The target was the ribonuclease VapC.

Target sequence: MAVDDIVVDAEPLIAYYWDEAGADTVDDVLEEVETGHRDGAISTVTCTEVEYVCARDDPEQASAYVDRIRNWFTVVDAETVWREAAAFKRDHTVALGDAYTLATAAEWDATAYVGADDDYDDITSVEIERFRQDGV

Starting antibody Fv, with its heavy chain (HC) and light chain (LC) each numbered sequentially: VH: QVQLVQSGAEVKKPGASVKVSCKASGYTFTDYNIHWVRQAPGQGLEWMGRIDTDSGTTKYAPRLQDRVTMTRDTSTSTVYMELSSLRSEDTAVYYCARWGDSSGDDYWGQGTTVTVSS VL: DVVMTQSPLSLPVTLGQPASISCKSSQSVVKREGIQLLHWFQQRPGQSPRRLIYKASNRDSGVPDRFSGSGSGTDFTLKISRVEAEDVGVYYCMQMAEPPYTFGQGTRLEIK

Co-folded model of the target and the binder:
Amino acid sequence: MAVDDIVVDAEPLIAYYWDEAGADTVDDVLEEVETGHRDGAISTVTCTEVEYVCARDDPEQASAYVDRIRNWFTVVDAETVWREAAAFKRDHTVALGDAYTLATAAEWDATAYVGADDDYDDITSVEIERFRQDGV
Amino acid sequence: QVQLVQSGAEVKKPGASVKVSCKASGYTFTDYNIHWVRQAPGQGLEWMGRIDTDSGTTKYAPRLQDRVTMTRDTSTSTVYMELSSLRSEDTAVYYCARWGDSSGDDYWGQGTTVTVSS
Amino acid sequence: DVVMTQSPLSLPVTLGQPASISCKSSQSVVKREGIQLLHWFQQRPGQSPRRLIYKASNRDSGVPDRFSGSGSGTDFTLKISRVEAEDVGVYYCMQMAEPPYTFGQGTRLEIK
Repeated sequence: MAVDDIVVDAEPLIAYYWDEAGADTVDDVLEEVETGHRDGAISTVTCTEVEYVCARDDPEQASAYVDRIRNWFTVVDAETVWREAAAFKRDHTVALGDAYTLATAAEWDATAYVGADDDYDDITSVEIERFRQDGV
Repeated sequence: QVQLVQSGAEVKKPGASVKVSCKASGYTFTDYNIHWVRQAPGQGLEWMGRIDTDSGTTKYAPRLQDRVTMTRDTSTSTVYMELSSLRSEDTAVYYCARWGDSSGDDYWGQGTTVTVSS
Repeated sequence: DVVMTQSPLSLPVTLGQPASISCKSSQSVVKREGIQLLHWFQQRPGQSPRRLIYKASNRDSGVPDRFSGSGSGTDFTLKISRVEAEDVGVYYCMQMAEPPYTFGQGTRLEIK
């Protein structure tokens, strides 16, 4: 994986699904991955989060969305990075899902593509790209 | 409780400008786009444009893009829509709305009546 | 511009009976990610619009179960299983797949 490659977290994909602030920026990234101009990866933990959050009223539409993302992104099984995720969870104030995104990005030498959460402010071992500022 | 509160009614002459405000409260302002929709008397709804409250970037309906400007002030959680070179056909109720929502909710302002009379 | 065509434009309904509103788009409202960017709005007399259905089939919070949306691609339907007096108003479909985002002409629902 090259440094320009990304590992996508749940928040950008959820914001895209609901056309929230920053959705146009996410749309550009999704197009780059879909067309093969950029390589992207996604943890199975992230897939779980996006599907259940988007499935509130229509599980079939949410499942179809996640299936399309999985066709464009390389799916990284949680089994392959769980020790690194544990280290991120231990060493930083991040949610478990975020720890898997960071661990996957570290393993792949890729940029973690994340939301505006302050929890990423002290991460220096992984390159961070944010899709929006979220009022800060 | 999420609210969008708009500025009061305006009466304008052709050729003037109007600036309508929409103050948001009860949520993280920069998480959601704000749309503007207008409705002429007895007519349907027309989408005017949208502002990304985080970045400030805008999309406008092509029919209006030469005359409409949308801005936001994150310190006051307020969006503004300015329409210039007003014409009689711009007489309408103008609404701001928030539609993107992970909880499945939408919110609309109460509407601002703009009357353009010669 | 994507043209949204509703039918019927006027819909008189007997209380307690079903109602159905059609919305057809001049091109697909499906984004490449498979998301159907078709929404339904209700405007009661003298009120701001209110979204009822988003992404073709999802009810907004607080919208009664008697409202449902269906369809795909270019053909969409809003159904009300049992019309109540409070359902009087104008119903609009709207696409958000291609700017400028566009509404249908509206369907005026009345109790006869």

All structures and changes in binding described here were computed from modelled interfaces, not measured.

The first design carried LC E33L. The glutamate had hydrogen-bonded to target Y16 and rested against Y16, Y65 and W72, close to the like charge of target D27. This design was predicted to bind better than the start and became the reference. Leucine kept the aromatic neighbours and added target L30, R68 and I69, while LC R32 gained a salt bridge to target E31. This largely hydrophobic pocket probably suited leucine better than a carboxylate.

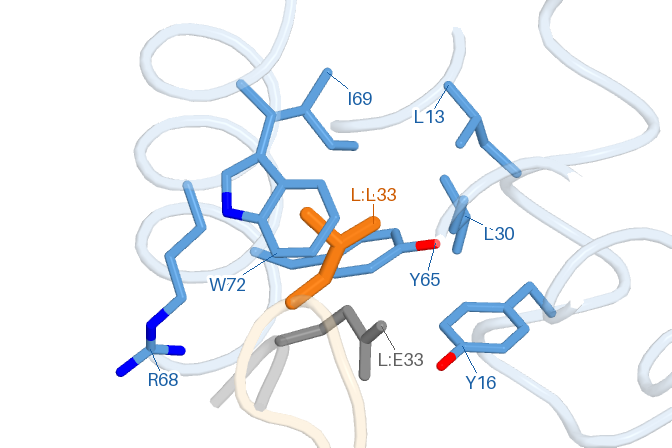
LC E33L among target Y16, L30, Y65, I69 and W72, with the old side chain gray, the new one orange and target residues blue. Dashes in these pictures mark polar contacts in a single prediction; the text follows the consensus of the predictions, so the two can differ.

LC R32V replaced an arginine that formed salt bridges with target D27, E31 and E34 and lay against L30 and W72. It scored below the reference. Valine still touched target L30 and W72, so the lost charge pairing was the likely cost.

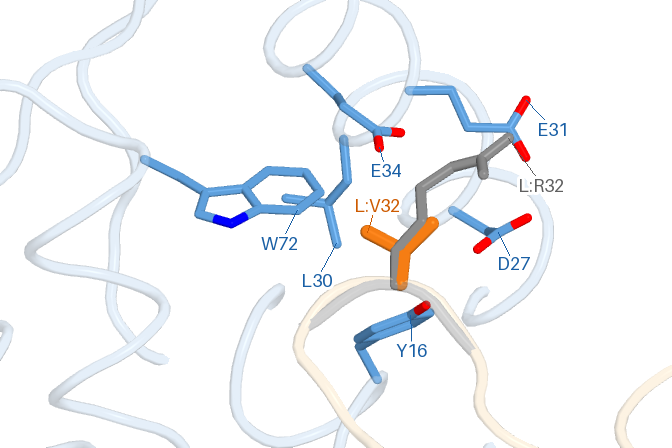
LC R32V beside target D27, L30, E31, E34 and W72.

The next design changed the same arginine with LC R32G and added HC S102L, where serine had touched target W18 and made a backbone hydrogen bond to target R56. The modelled interface deteriorated sharply. Leucine kept only the W18 contact, and glycine merely grazed target Y16 and W72. Losing the arginine's packing as well as its charge plausibly hurt, though the two mutations' effects could not be separated.

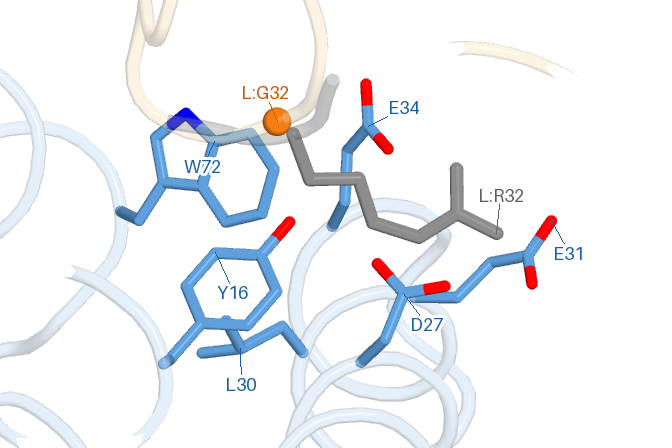
LC R32G with target Y16, D27, E31, E34 and W72.

HC S102Y and LC R32D again replaced the serine beside target W18 and the arginine at the acidic patch. The pair was predicted to bind worse. Tyrosine preserved the serine's contacts, whereas aspartate put a negative charge near target D27, E31 and E34, suggesting that repulsion had replaced attraction.

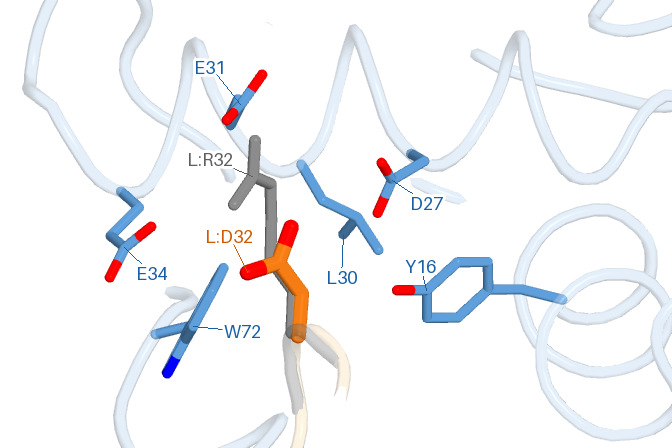
LC R32D near target D27, E31 and E34.

HC N33Y was combined with HC S102R. The asparagine had only brushed target D19, E20 and A21, and the serine had met target W18 and R56. The modelled interface improved, and both mutations entered the reference. Tyrosine lay along target D19, E20, A21 and A23 and hydrogen-bonded to the backbone of A23 and D24. Arginine kept the serine's contacts and added a salt bridge to target E20. Fuller packing, complementary charge or both could explain the gain.

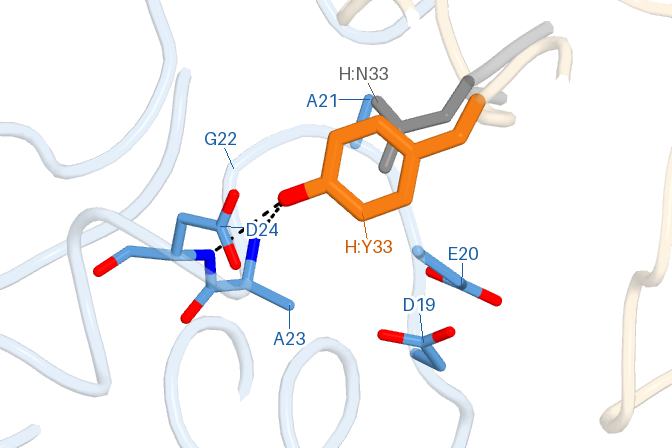
HC N33Y alongside target residues D19 to D24.

In LC K55F, the outgoing lysine had leaned on target Y17 and hydrogen-bonded to its backbone, while its own backbone bonded to target Q61. The design scored about level with the reference and was not kept. Phenylalanine lost those bonds but contacted target Y17, W18 and Q61, perhaps an even trade of polar contacts for packing.

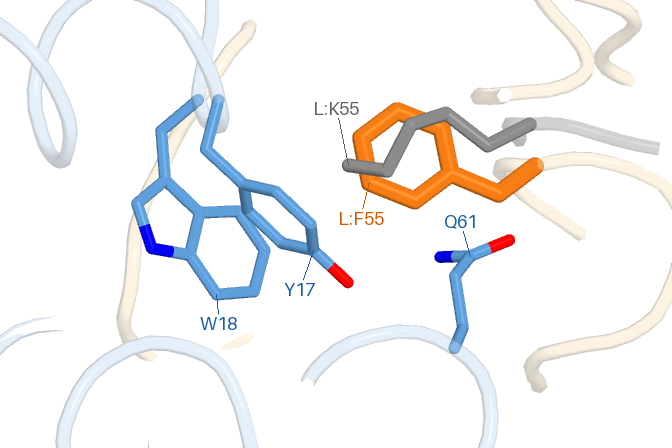
LC K55F with target Y17, W18 and Q61.

LC L33I altered the leucine nestled among target Y16, L30, Y65, R68, I69 and W72. It was predicted to bind far worse. Isoleucine retained all these contacts except Y16, and hydrogen bonds from LC R32 to target Y16 and LC N58 to target Q61 disappeared. Branching nearer the backbone may have fitted poorly, but the contacts did not explain so large a drop.

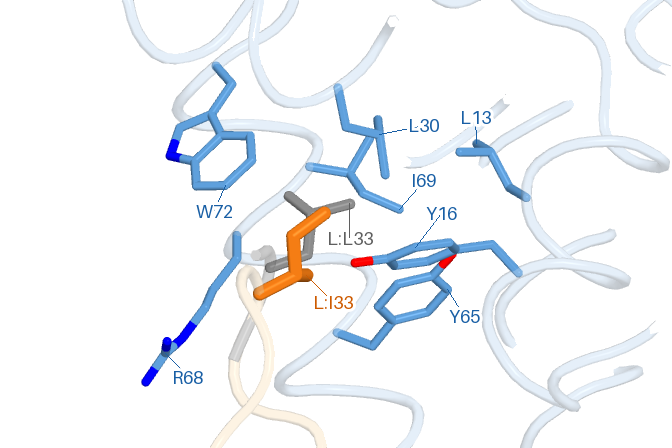
LC L33I among target Y16, L30, Y65, I69 and W72.

HC D52L came with HC R102W. The aspartate had touched target A21 and hydrogen-bonded to the backbone of G22, while the arginine had engaged target W18, E20 and R56. This design scored far below the reference. Its placement on the target was too uncertain to read contacts from, and neither mutation could be singled out.

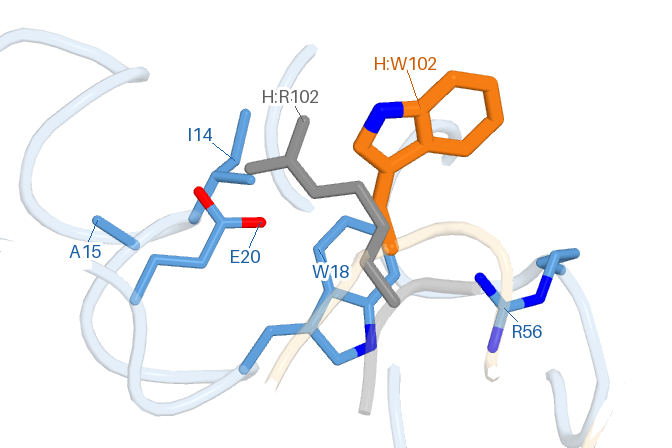
HC R102W with target W18, E20 and R56.

LC L33F put an aromatic ring in place of the leucine that met target Y16, Y65 and W72. The modelled interface deteriorated. Like isoleucine, phenylalanine reached the same pocket residues apart from target Y16. Together, these variants suggested that shape mattered here as well as hydrophobicity.

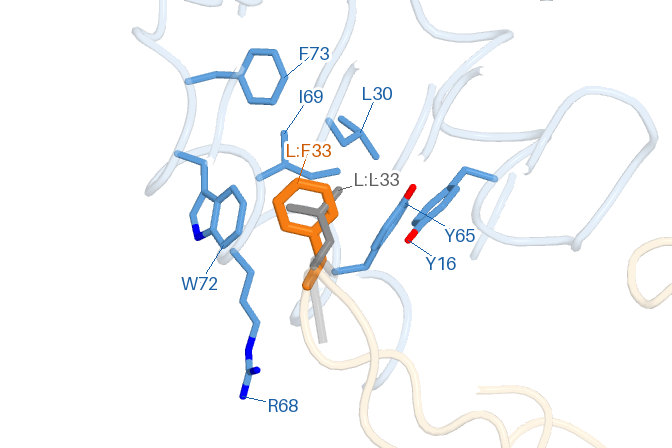
LC L33F among target Y16, L30, Y65, W72 and F73.

The framework mutation LC Y54L removed a tyrosine that rested on target W18 and hydrogen-bonded to target D57. The design was predicted to bind worse. Leucine maintained the W18 contact but had no hydroxyl to offer D57. That may have contributed, along with contacts lost elsewhere to target Y16 and Q61.

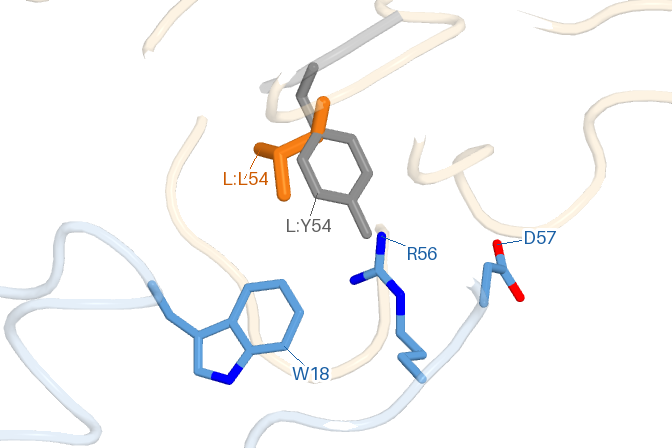
LC Y54L beside target W18, R56 and D57.

HC R102T changed only the arginine that touched target W18, bonded to R56 and paired with E20. It scored below the reference. Threonine retained the W18 and R56 contacts without the salt bridge, which suggested that a long, positive side chain was useful here in its own right.

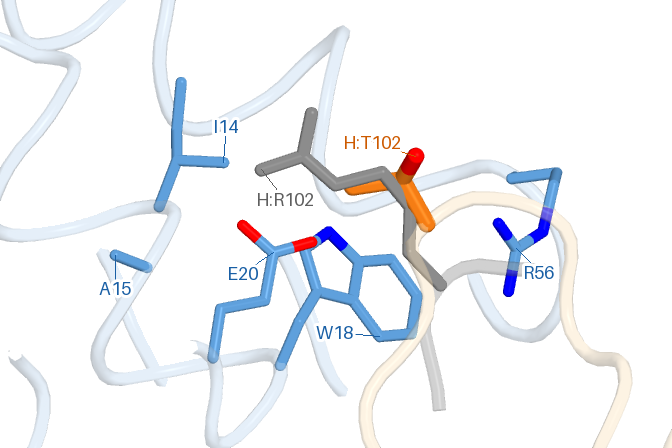
HC R102T near target W18, E20 and R56.

HC Y33W enlarged the tyrosine that lay along the target stretch from D19 to D24. With tryptophan, the modelled interface deteriorated. The new ring touched only target A23 and D24 and no longer hydrogen-bonded to their backbone. Tyrosine's size and hydroxyl probably matched this stretch better.

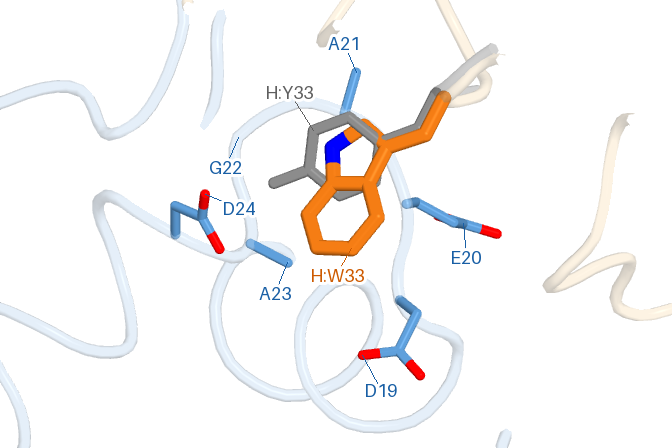
HC Y33W with target D19, E20, A21, A23 and D24.

HC D31N neutralized an aspartate whose backbone hydrogen-bonded to that of target A21. Predicted binding was essentially unchanged, and the reference stood. Asparagine made the same bond, as expected of a contact that did not involve the side chain.

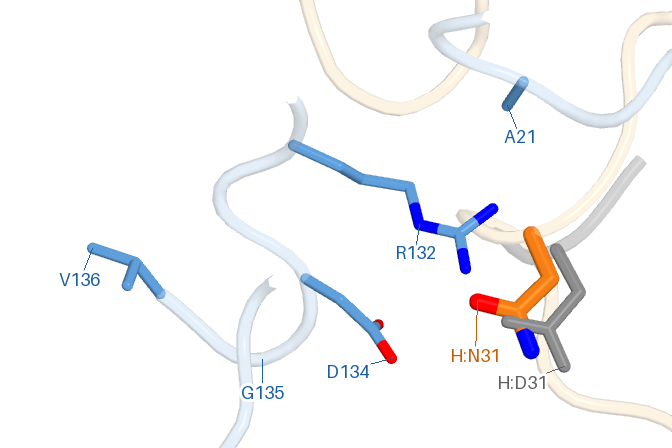
HC D31N near target A21, R132 and D134.

HC T28Y and LC R32K replaced, respectively, a threonine that skimmed target G135 and the arginine paired with target D27, E31 and E34. The design scored on a par with the reference and was not carried forward. Tyrosine found no stable contact, while lysine kept salt bridges to target D27 and E31 and packing against L30 and W72. Another long, positive side chain therefore seemed an adequate substitute.

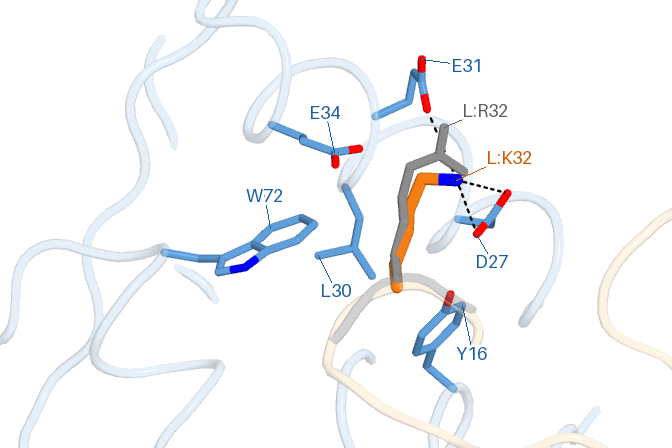
LC R32K beside target D27, L30, E31, E34 and W72.

LC L37A shortened a leucine that had no lasting contact with the target. This design was predicted to bind better and became the reference. Alanine made no lasting contact either, but hydrogen bonds appeared between HC Y33 and target D24 and between the HC T30 backbone and target R132. The antibody may have settled differently, although local contacts offered no explanation.

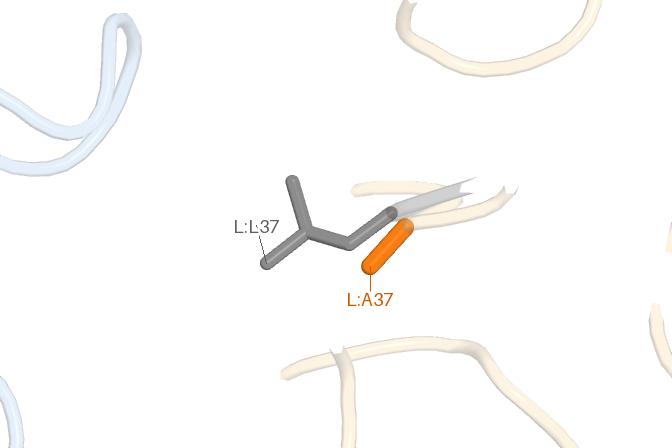
LC L37A, with no target residue near enough to be drawn.

HC R102I was paired with LC K55Y. In the updated reference, the arginine touched target W18 and formed a salt bridge with E20, and the lysine engaged target Y17 and formed one with D57. The combination scored below the reference. Isoleucine and tyrosine held on to target W18 and Y17, respectively, but the salt bridges vanished. Lost charge pairing was a likely cause, with each mutation's share unknown.

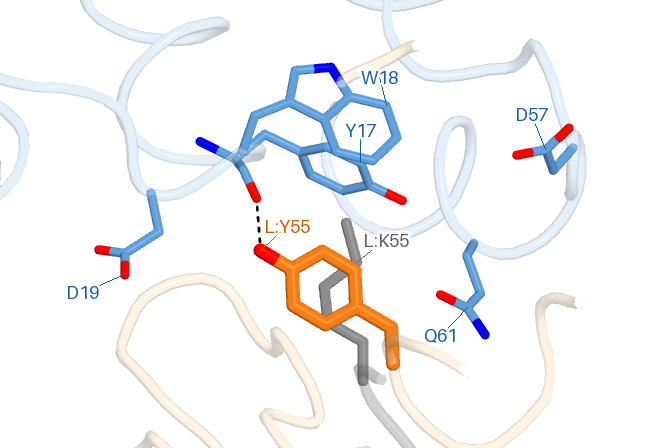
LC K55Y with target Y17, W18, D57 and Q61.

The best design overall combined HC N33Y, HC S102R, LC E33L and LC L37A. It was predicted to bind far better than the start, with a confidently modelled interface.

Final sequences: VH: QVQLVQSGAEVKKPGASVKVSCKASGYTFTDYYIHWVRQAPGQGLEWMGRIDTDSGTTKYAPRLQDRVTMTRDTSTSTVYMELSSLRSEDTAVYYCARWGDRSGDDYWGQGTTVTVSS VL: DVVMTQSPLSLPVTLGQPASISCKSSQSVVKRLGIQALHWFQQRPGQSPRRLIYKASNRDSGVPDRFSGSGSGTDFTLKISRVEAEDVGVYYCMQMAEPPYTFGQGTRLEIK

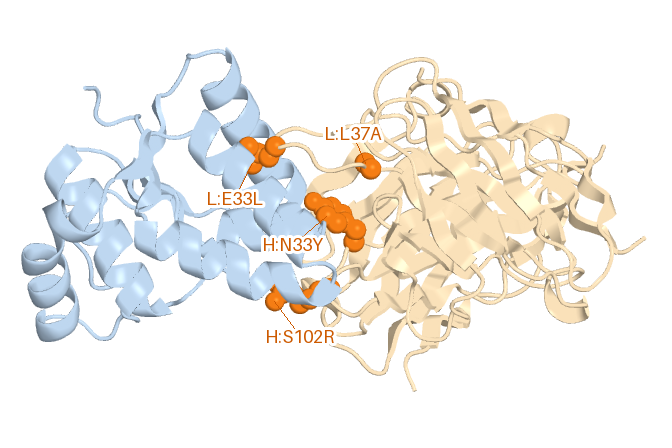
The whole final complex, with the target pale blue, the binder pale orange and side chains that differ from the start as orange spheres.

The predictions favored a binder that met VapC's acidic surface with positive charge and its hydrophobic pocket with a closely fitting side chain. LC 32 called for arginine, or apparently lysine, facing target D27 and E31. At LC 33, leucine was the best residue tried against target L30, Y65, I69 and W72. On the heavy chain, tyrosine was preferred at HC 33 along target D19 to D24, and arginine at HC 102 beside target W18 and E20. In supporting roles, tyrosine outscored leucine at LC 54, as did alanine at LC 37, while HC 31 tolerated asparagine and LC 55 phenylalanine.

The predictions argued against short or acidic residues at LC 32, glutamate, isoleucine or phenylalanine at LC 33, tryptophan at HC 33, and giving up the charge at HC 102. HC D52 was changed only in a pair that scored poorly, so keeping it remained the cautious choice.